Designing a minibinder against a bacterial kinase

This site on a kinase from Pseudomonadota poses a problem of mixed chemistry. Nonpolar side chains lie among charged residues and exposed backbone, so a binder has to cover greasy surface without stripping polar groups of water and leaving them unpartnered.

Target sequence: MPTAHLIHGYIGAGKTTFARRLERKLPAIRFSHGEWMARLYGDDPPVDQFQEFHDRVSKLIETHWTRCVELGLDVVLDLGFWSRTQRSQTRATAVALGASARLYRLECPDDEAWRRVERLNLYLDGSLHIVRHTFDALKSRFEPLGDDEERIEVEL

Starting minibinder, 93 residues: PETALEYYREIKSSDLPEDVKEKIVRVAERQLAIFLHYTGGEGDSPVSKLASSADDPLLAPLEAFEENPEKFSVALGLLKQVLKEELEEARRQ

Folding the sequences together gives this model.
Amino acid sequence: MPTAHLIHGYIGAGKTTFARRLERKLPAIRFSHGEWMARLYGDDPPVDQFQEFHDRVSKLIETHWTRCVELGLDVVLDLGFWSRTQRSQTRATAVALGASARLYRLECPDDEAWRRVERLNLYLDGSLHIVRHTFDALKSRFEPLGDDEERIEVEL
Amino acid sequence: PETALEYYREIKSSDLPEDVKEKIVRVAERQLAIFLHYTGGEGDSPVSKLASSADDPLLAPLEAFEENPEKFSVALGLLKQVLKEELEEARRQ
Repeated sequence: MPTAHLIHGYIGAGKTTFARRLERKLPAIRFSHGEWMARLYGDDPPVDQFQEFHDRVSKLIETHWTRCVELGLDVVLDLGFWSRTQRSQTRATAVALGASARLYRLECPDDEAWRRVERLNLYLDGSLHIVRHTFDALKSRFEPLGDDEERIEVEL
Repeated sequence: PETALEYYREIKSSDLPEDVKEKIVRVAERQLAIFLHYTGGEGDSPVSKLASSADDPLLAPLEAFEENPEKFSVALGLLKQVLKEELEEARRQ
């Protein structure tokens, strides 16, 4: 029975690093929404096309990860999972396909997560930096796990 | 200035060099793009419905958000702070 591995954590928590580690340890295929966006549309897509590109990538990823599960393969889903609705819908899809779902929580203090963002910014043109105001503003969109959401705690 | 749109208009009407104005606007556009990336565009974002022929890629989003400022308060607050800080930094230099 295959497993869908759902990676939950805020910006700078280390989600992609952990997802790659899981992919290497398991016979699994990893899907990263941010990586697909970057490879298909670059690091600076036009703001007025962003929603269309985001939705295209989401649909392609869903088509492929569900097919992998149907074929008996584990999948590592680096898709944000900030929203409770996204988490519950993805679990339900995996179960309907005969898989189990495993939710991983990457907890990171804000100051440490921000320092990781600062380090990543050093490798980017200044116009592409995530600024602190953006890091802080996005907290309003991050829905922490509820007490009823079974999870594996990940230490990084 | 009190709103993101007011800061935007102050930048555009200022005597700063045009390349500096363009940089400030690009930084703000980038923060909006990052915000939309992590929020999934929220489905109903007016930005996704804007014409690609707009000569000013930040003005149209700002005007659209200001038509419903309570709905878009987080995006407007972000853009205001970014534009304010970039303008202040540019004037110090």

All structures and binding effects described here are computed predictions, not measurements. Every mutation is in the binder, and each design is built on and compared with the best design so far.

Q: Binder Ala33, in helix 2, only grazes target Val47 and Phe50. Is A33K favourable or unfavourable for binding?

A: Strongly favourable, in the prediction. The lysine lies against both residues, forms a salt bridge with target Asp44 and hydrogen-bonds to the backbone of target Pro45. Its hydrocarbon stem and charged tip probably suit a greasy patch with an acidic edge. A33K is carried forward.

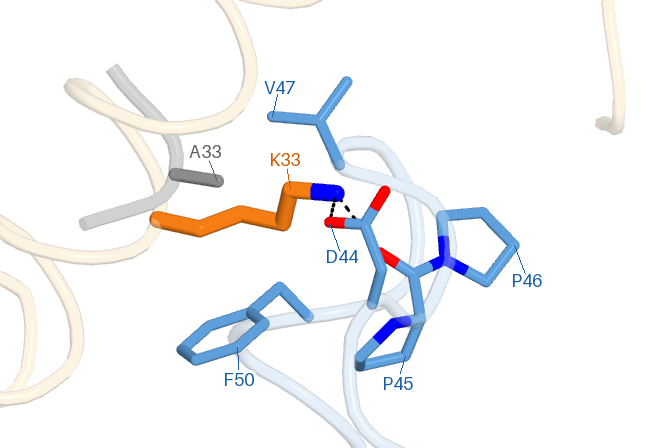
A33K near target Asp44, Pro45, Val47 and Phe50, with the old side chain gray, the new one orange and target residues blue. Dashes in these pictures mark polar contacts in a single prediction; the text goes by what most predictions agree on, which may be fewer bonds.

Q: Binder Pro57, in helix 4, rests on target Val47. Is P57W a gain, a loss or neutral for binding?

A: A predicted loss. Tryptophan touches target Val47 and Asp48, but binder Glu29 loses its contact with that valine. The large ring may disturb nearby packing, or the helix may benefit from proline's rigidity. The proline stays.

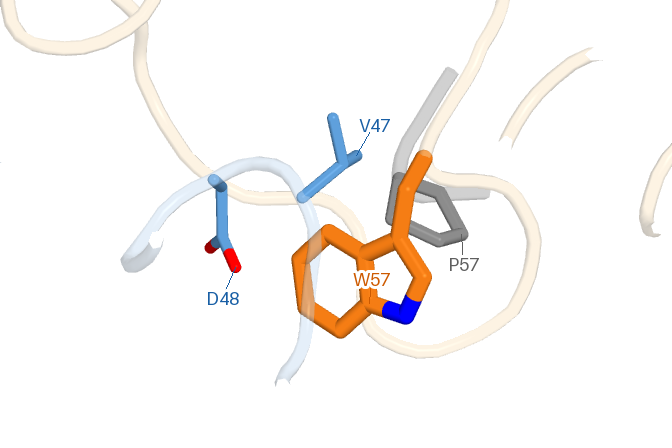
P57W beside target Val47 and Asp48.

Q: In helix 5, binder Leu78 contacts target Thr134, and binder Gln81 contacts target His133. Following L78M + Q81G, how does the binder compare with the best design so far?

A: It is predicted to bind better. Methionine reaches target Ala137 as well as Thr134. Glycine hardly touches target His133, which now meets binder Val82. The helix may settle more comfortably, though neither mutation can be credited alone. Both are kept.

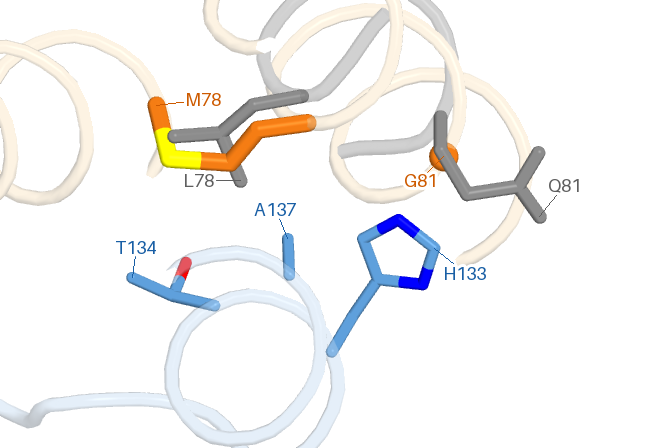
L78M + Q81G with target His133, Thr134 and Ala137.

Q: In helix 2, binder Val27 skims target Gly126, Ser127 and Val131, while binder Tyr38 lies against target Ile11 and Trp82. Is V27A + Y38Q beneficial for engaging the target?

A: No, it is modelled as detrimental and is dropped. Alanine makes no lasting contact, and glutamine touches target Trp82 and Leu138 but misses Ile11. Taking an aromatic ring from this nonpolar patch is a plausible cost, although the alanine may contribute.

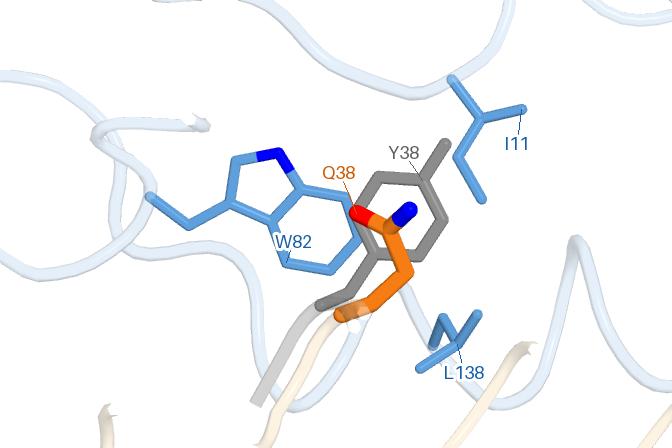
Y38Q with target Ile11, Trp82 and Leu138.

Q: Binder His37, in helix 2, touches target Phe50 and hydrogen-bonds through its backbone to target His54. Binder Val47, in helix 3, meets the target's own Val47. Does H37F + V47I compromise recognition?

A: No, predicted recognition is about the same. Phenylalanine keeps the histidine's contacts and adds target His33 and Gly34, while isoleucine only brushes target Val47 and Asp48. Gains and losses may cancel, and neither mutation is kept.

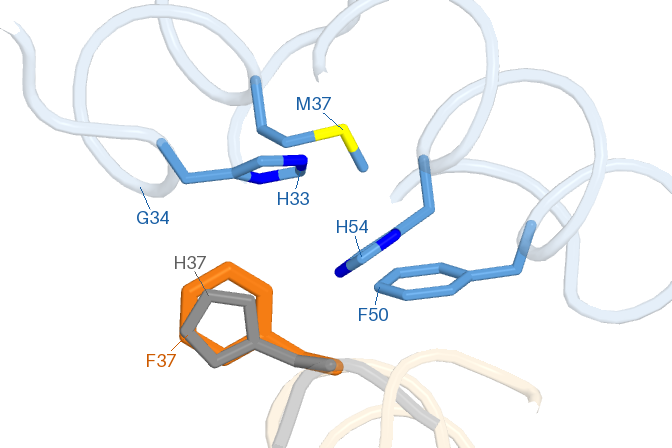
H37F among target His33, Gly34, Phe50 and His54.

Q: Binder Ser48, in helix 3, sits against target Gln51. Is S48T harmful or helpful?

A: Neither, according to the prediction. Threonine makes the same contact, and its extra methyl group appears to add nothing. The serine stays.

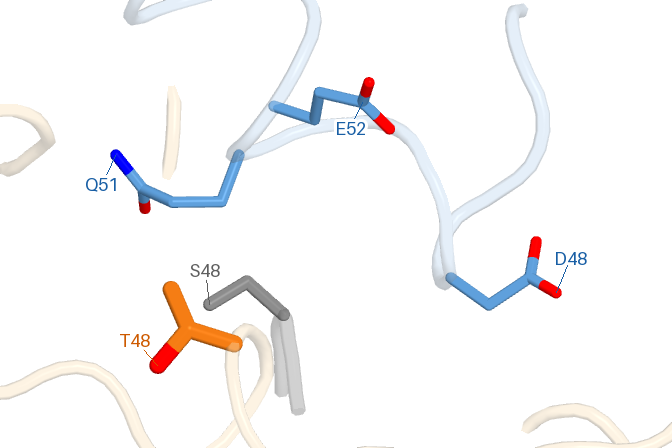
S48T near target Asp48, Gln51 and Glu52.

Q: Binder Lys33 bonds with target Asp44 and the Pro45 backbone while covering target Val47 and Phe50. Is K33I favourable or unfavourable?

A: Unfavourable, as computed. Isoleucine fits against target Pro45, Val47 and Phe50 but forms neither polar bond, and the binder's backbone hydrogen bonds to target Gln51 and His54 also disappear. Nonpolar contact alone seems a poor substitute, so the lysine remains.

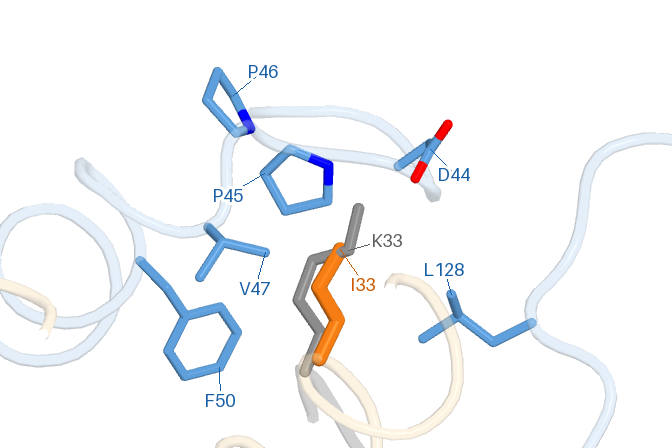
K33I with target Asp44, Pro45, Val47 and Phe50.

Q: Binder Tyr38 covers target Ile11 and Trp82, and binder Glu85, in helix 5, scarcely reaches target His133. Is Y38D + E85L a gain, a loss or neutral?

A: A large predicted loss, and the pair is discarded. The binder cannot be placed reliably on the target, so no new contacts explain the result. Putting a carboxylate against nonpolar residues is a likely cause, but it is not separated from the effect of E85L.

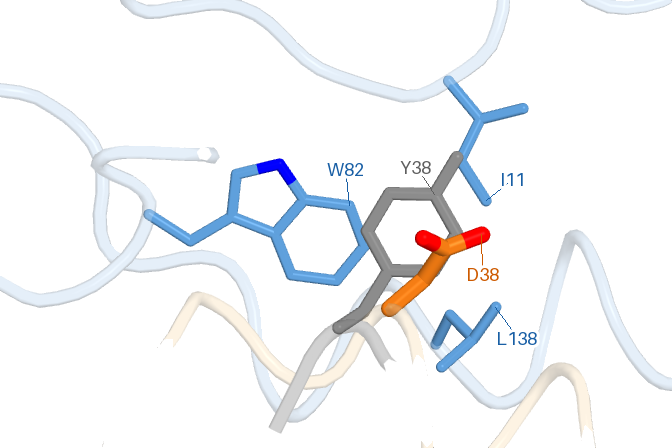
Y38D with target Ile11, Trp82 and Leu138.

Q: Binder Phe35, in helix 2, leans on target Leu138, and binder Pro61, in helix 4, has no consistent target contact. After F35Y + P61I, how does binding compare with the best design so far?

A: It is expected to be better. Tyrosine retains the leucine contact and hydrogen-bonds to target Arg141, while isoleucine reaches target Val47. Either addition could outweigh the loss of a backbone hydrogen bond to target His54. Both mutations are carried forward.

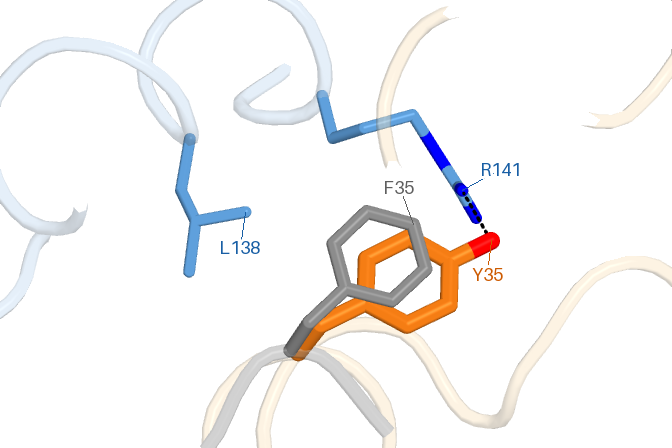
F35Y beside target Leu138 and Arg141.

Q: Binder Gln31, in helix 2, hydrogen-bonds to target Thr134 and the backbone of target His129 and Val131. Binder Tyr38 still contacts target Ile11 and Trp82. Can Q31L + Y38Q be regarded as beneficial?

A: No, it is predicted to be highly detrimental. Leucine touches target Ile130 and Thr134 but cannot supply those hydrogen bonds, and binder Tyr35 loses its bond to target Arg141. The new glutamine keeps the old ring's partners. Unpartnered target backbone probably matters, although Q31L is not tested alone. Neither mutation is kept.

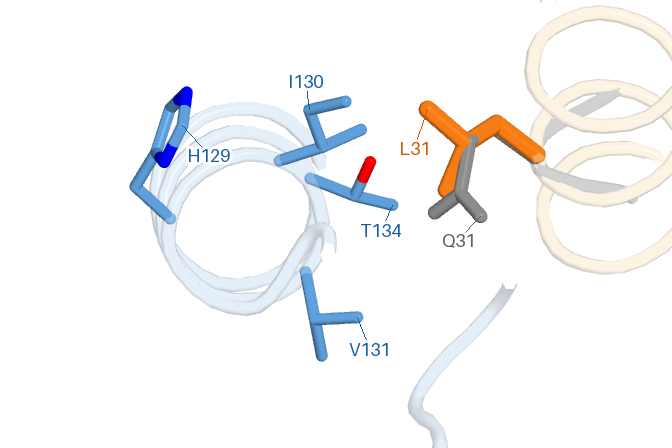
Q31L with target His129, Ile130, Val131 and Thr134.

Q: The binder's own Asp44, in helix 3, makes no stable contact with the target. Does D44F compromise recognition?

A: No, modelled recognition improves. Phenylalanine lies against target Gln51, and target Asp48 gains a contact with binder Ser52 and a hydrogen bond from binder Ser48 to its backbone. Closer seating of helix 3 apparently outweighs a lost salt bridge between binder Glu42 and target Arg141. D44F is kept.

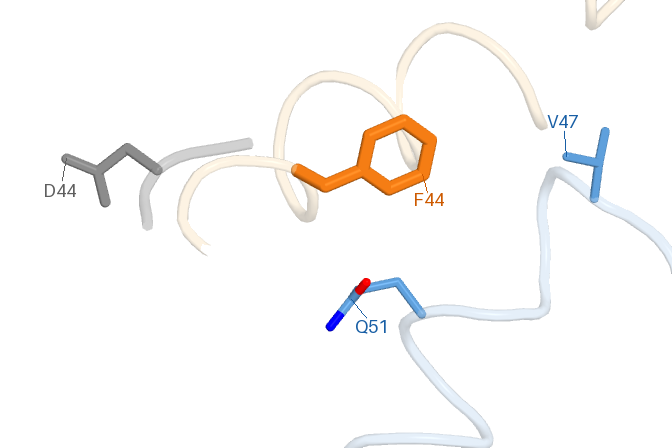
D44F near target Val47 and Gln51, with the old binder laid onto the new pose.

Q: Binder Lys33 engages target Asp44, Pro45, Val47 and Phe50, and the backbone of binder Gly40, in a loop, hydrogen-bonds to target Gln51. Is K33Y + G40Q harmful or helpful?

A: Harmful, the prediction suggests. Tyrosine contacts target Met37, Pro45 and Phe50, while glutamine bonds to target Gln86 and the Leu79 backbone. These probably fail to repay the lost lysine bonds and the separation of binder Phe44 from target Gln51. Both mutations are dropped.

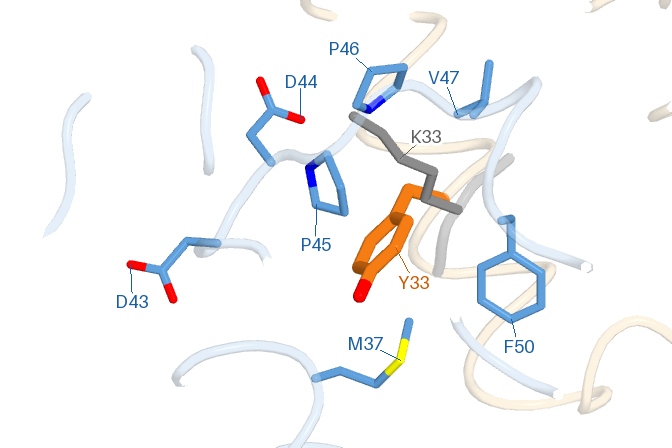
K33Y among target Met37, Asp44, Pro45 and Phe50.

Q: In helix 2, binder Leu32 rests on target Val47, and binder Tyr35 engages target Leu138 and Arg141. Is L32S + Y35L favourable or unfavourable?

A: Unfavourable for predicted binding, so it is set aside. Serine hardly reaches the valine, and the new leucine keeps target Leu138 but has no hydroxyl to offer the arginine. Either loss could be responsible.

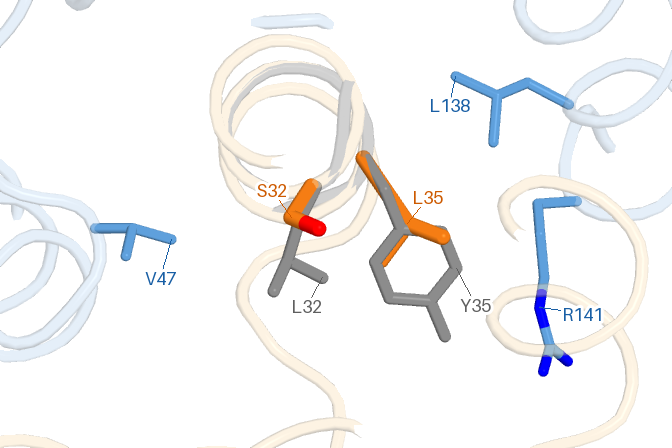
L32S + Y35L with target Val47, Leu138 and Arg141.

Q: Binder Ile34, in helix 2, touches target Ile130, and binder Ile61 touches target Val47. Is I34Y + I61M a gain, a loss or neutral?

A: Neutral, as modelled. Both contacts survive, and tyrosine also meets target His129 and hydrogen-bonds to the backbone of target Leu128. Binder Ser48 loses its bond to target Asp48, perhaps offsetting these additions. The isoleucines stay.

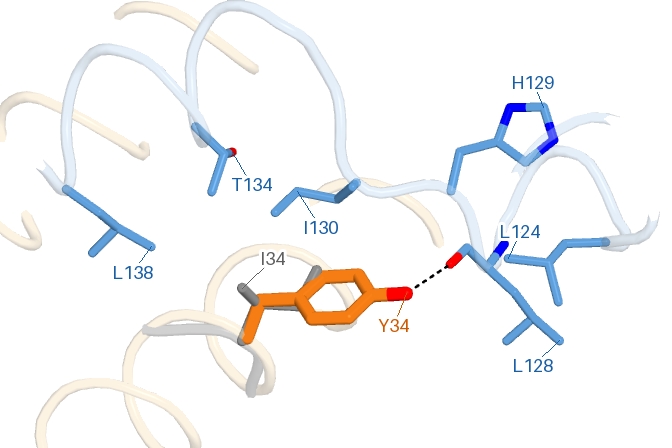
I34Y near target Leu128, His129 and Ile130.

Q: In helix 3, binder Phe44 contacts target Gln51, and binder Ser52 contacts target Asp48. Following F44H + S52T, how does the binder compare with the best design so far?

A: It is predicted to bind worse. Neither new residue holds a target contact, and binder Tyr35 and Ser48 lose their hydrogen bonds, although binder His37 and Glu42 regain polar contacts. Helix 3 seems to loosen its hold. Neither mutation is kept.

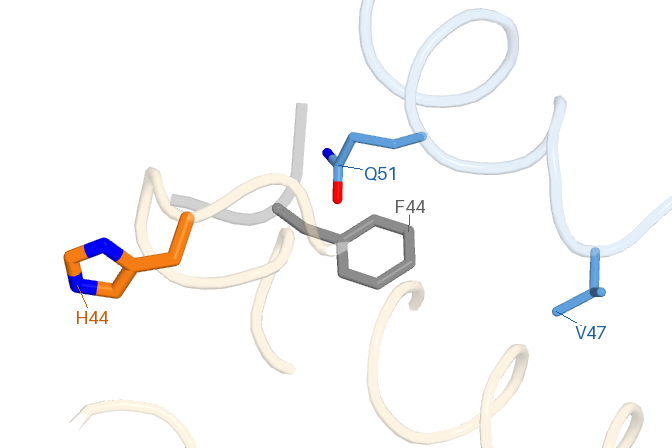
F44H beside target Val47 and Gln51.

The best design overall carries A33K + F35Y + D44F + P61I + L78M + Q81G. It is predicted to bind far better than the start, with a confidently modelled interface.

Final sequence: PETALEYYREIKSSDLPEDVKEKIVRVAERQLKIYLHYTGGEGFSPVSKLASSADDPLLAILEAFEENPEKFSVALGMLKGVLKEELEEARRQ

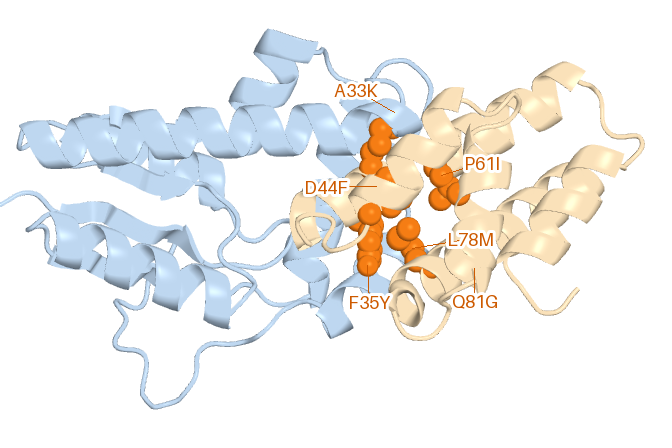
The whole final complex, with the target pale blue, the binder pale orange and side chains that differ from the start as orange spheres.

The predictions favour a binder whose helix 2 carries most of the interface. The clearest preference is for lysine at binder position 33, spanning target Val47 and Phe50 while pairing with target Asp44. Paired mutations suggest that the binder also wants glutamine at 31 to bond with the target's loop backbone, a nonpolar side chain at 32, tyrosine at 35 for target Leu138 and Arg141, and an aromatic ring at 38 for target Ile11 and Trp82.

Around that helix, the favoured binder has phenylalanine at 44, small hydroxyl side chains at 48 and 52, a nonpolar residue at 61, and methionine at 78 together with glycine at 81. The predictions argue against trading the lysine for uncharged bulk or placing tryptophan at 57 and, less certainly, against leucine at 31 or a smaller polar or acidic residue at 38. Extra contacts from rings at 34 or 37 bring no predicted benefit in the pairs tried.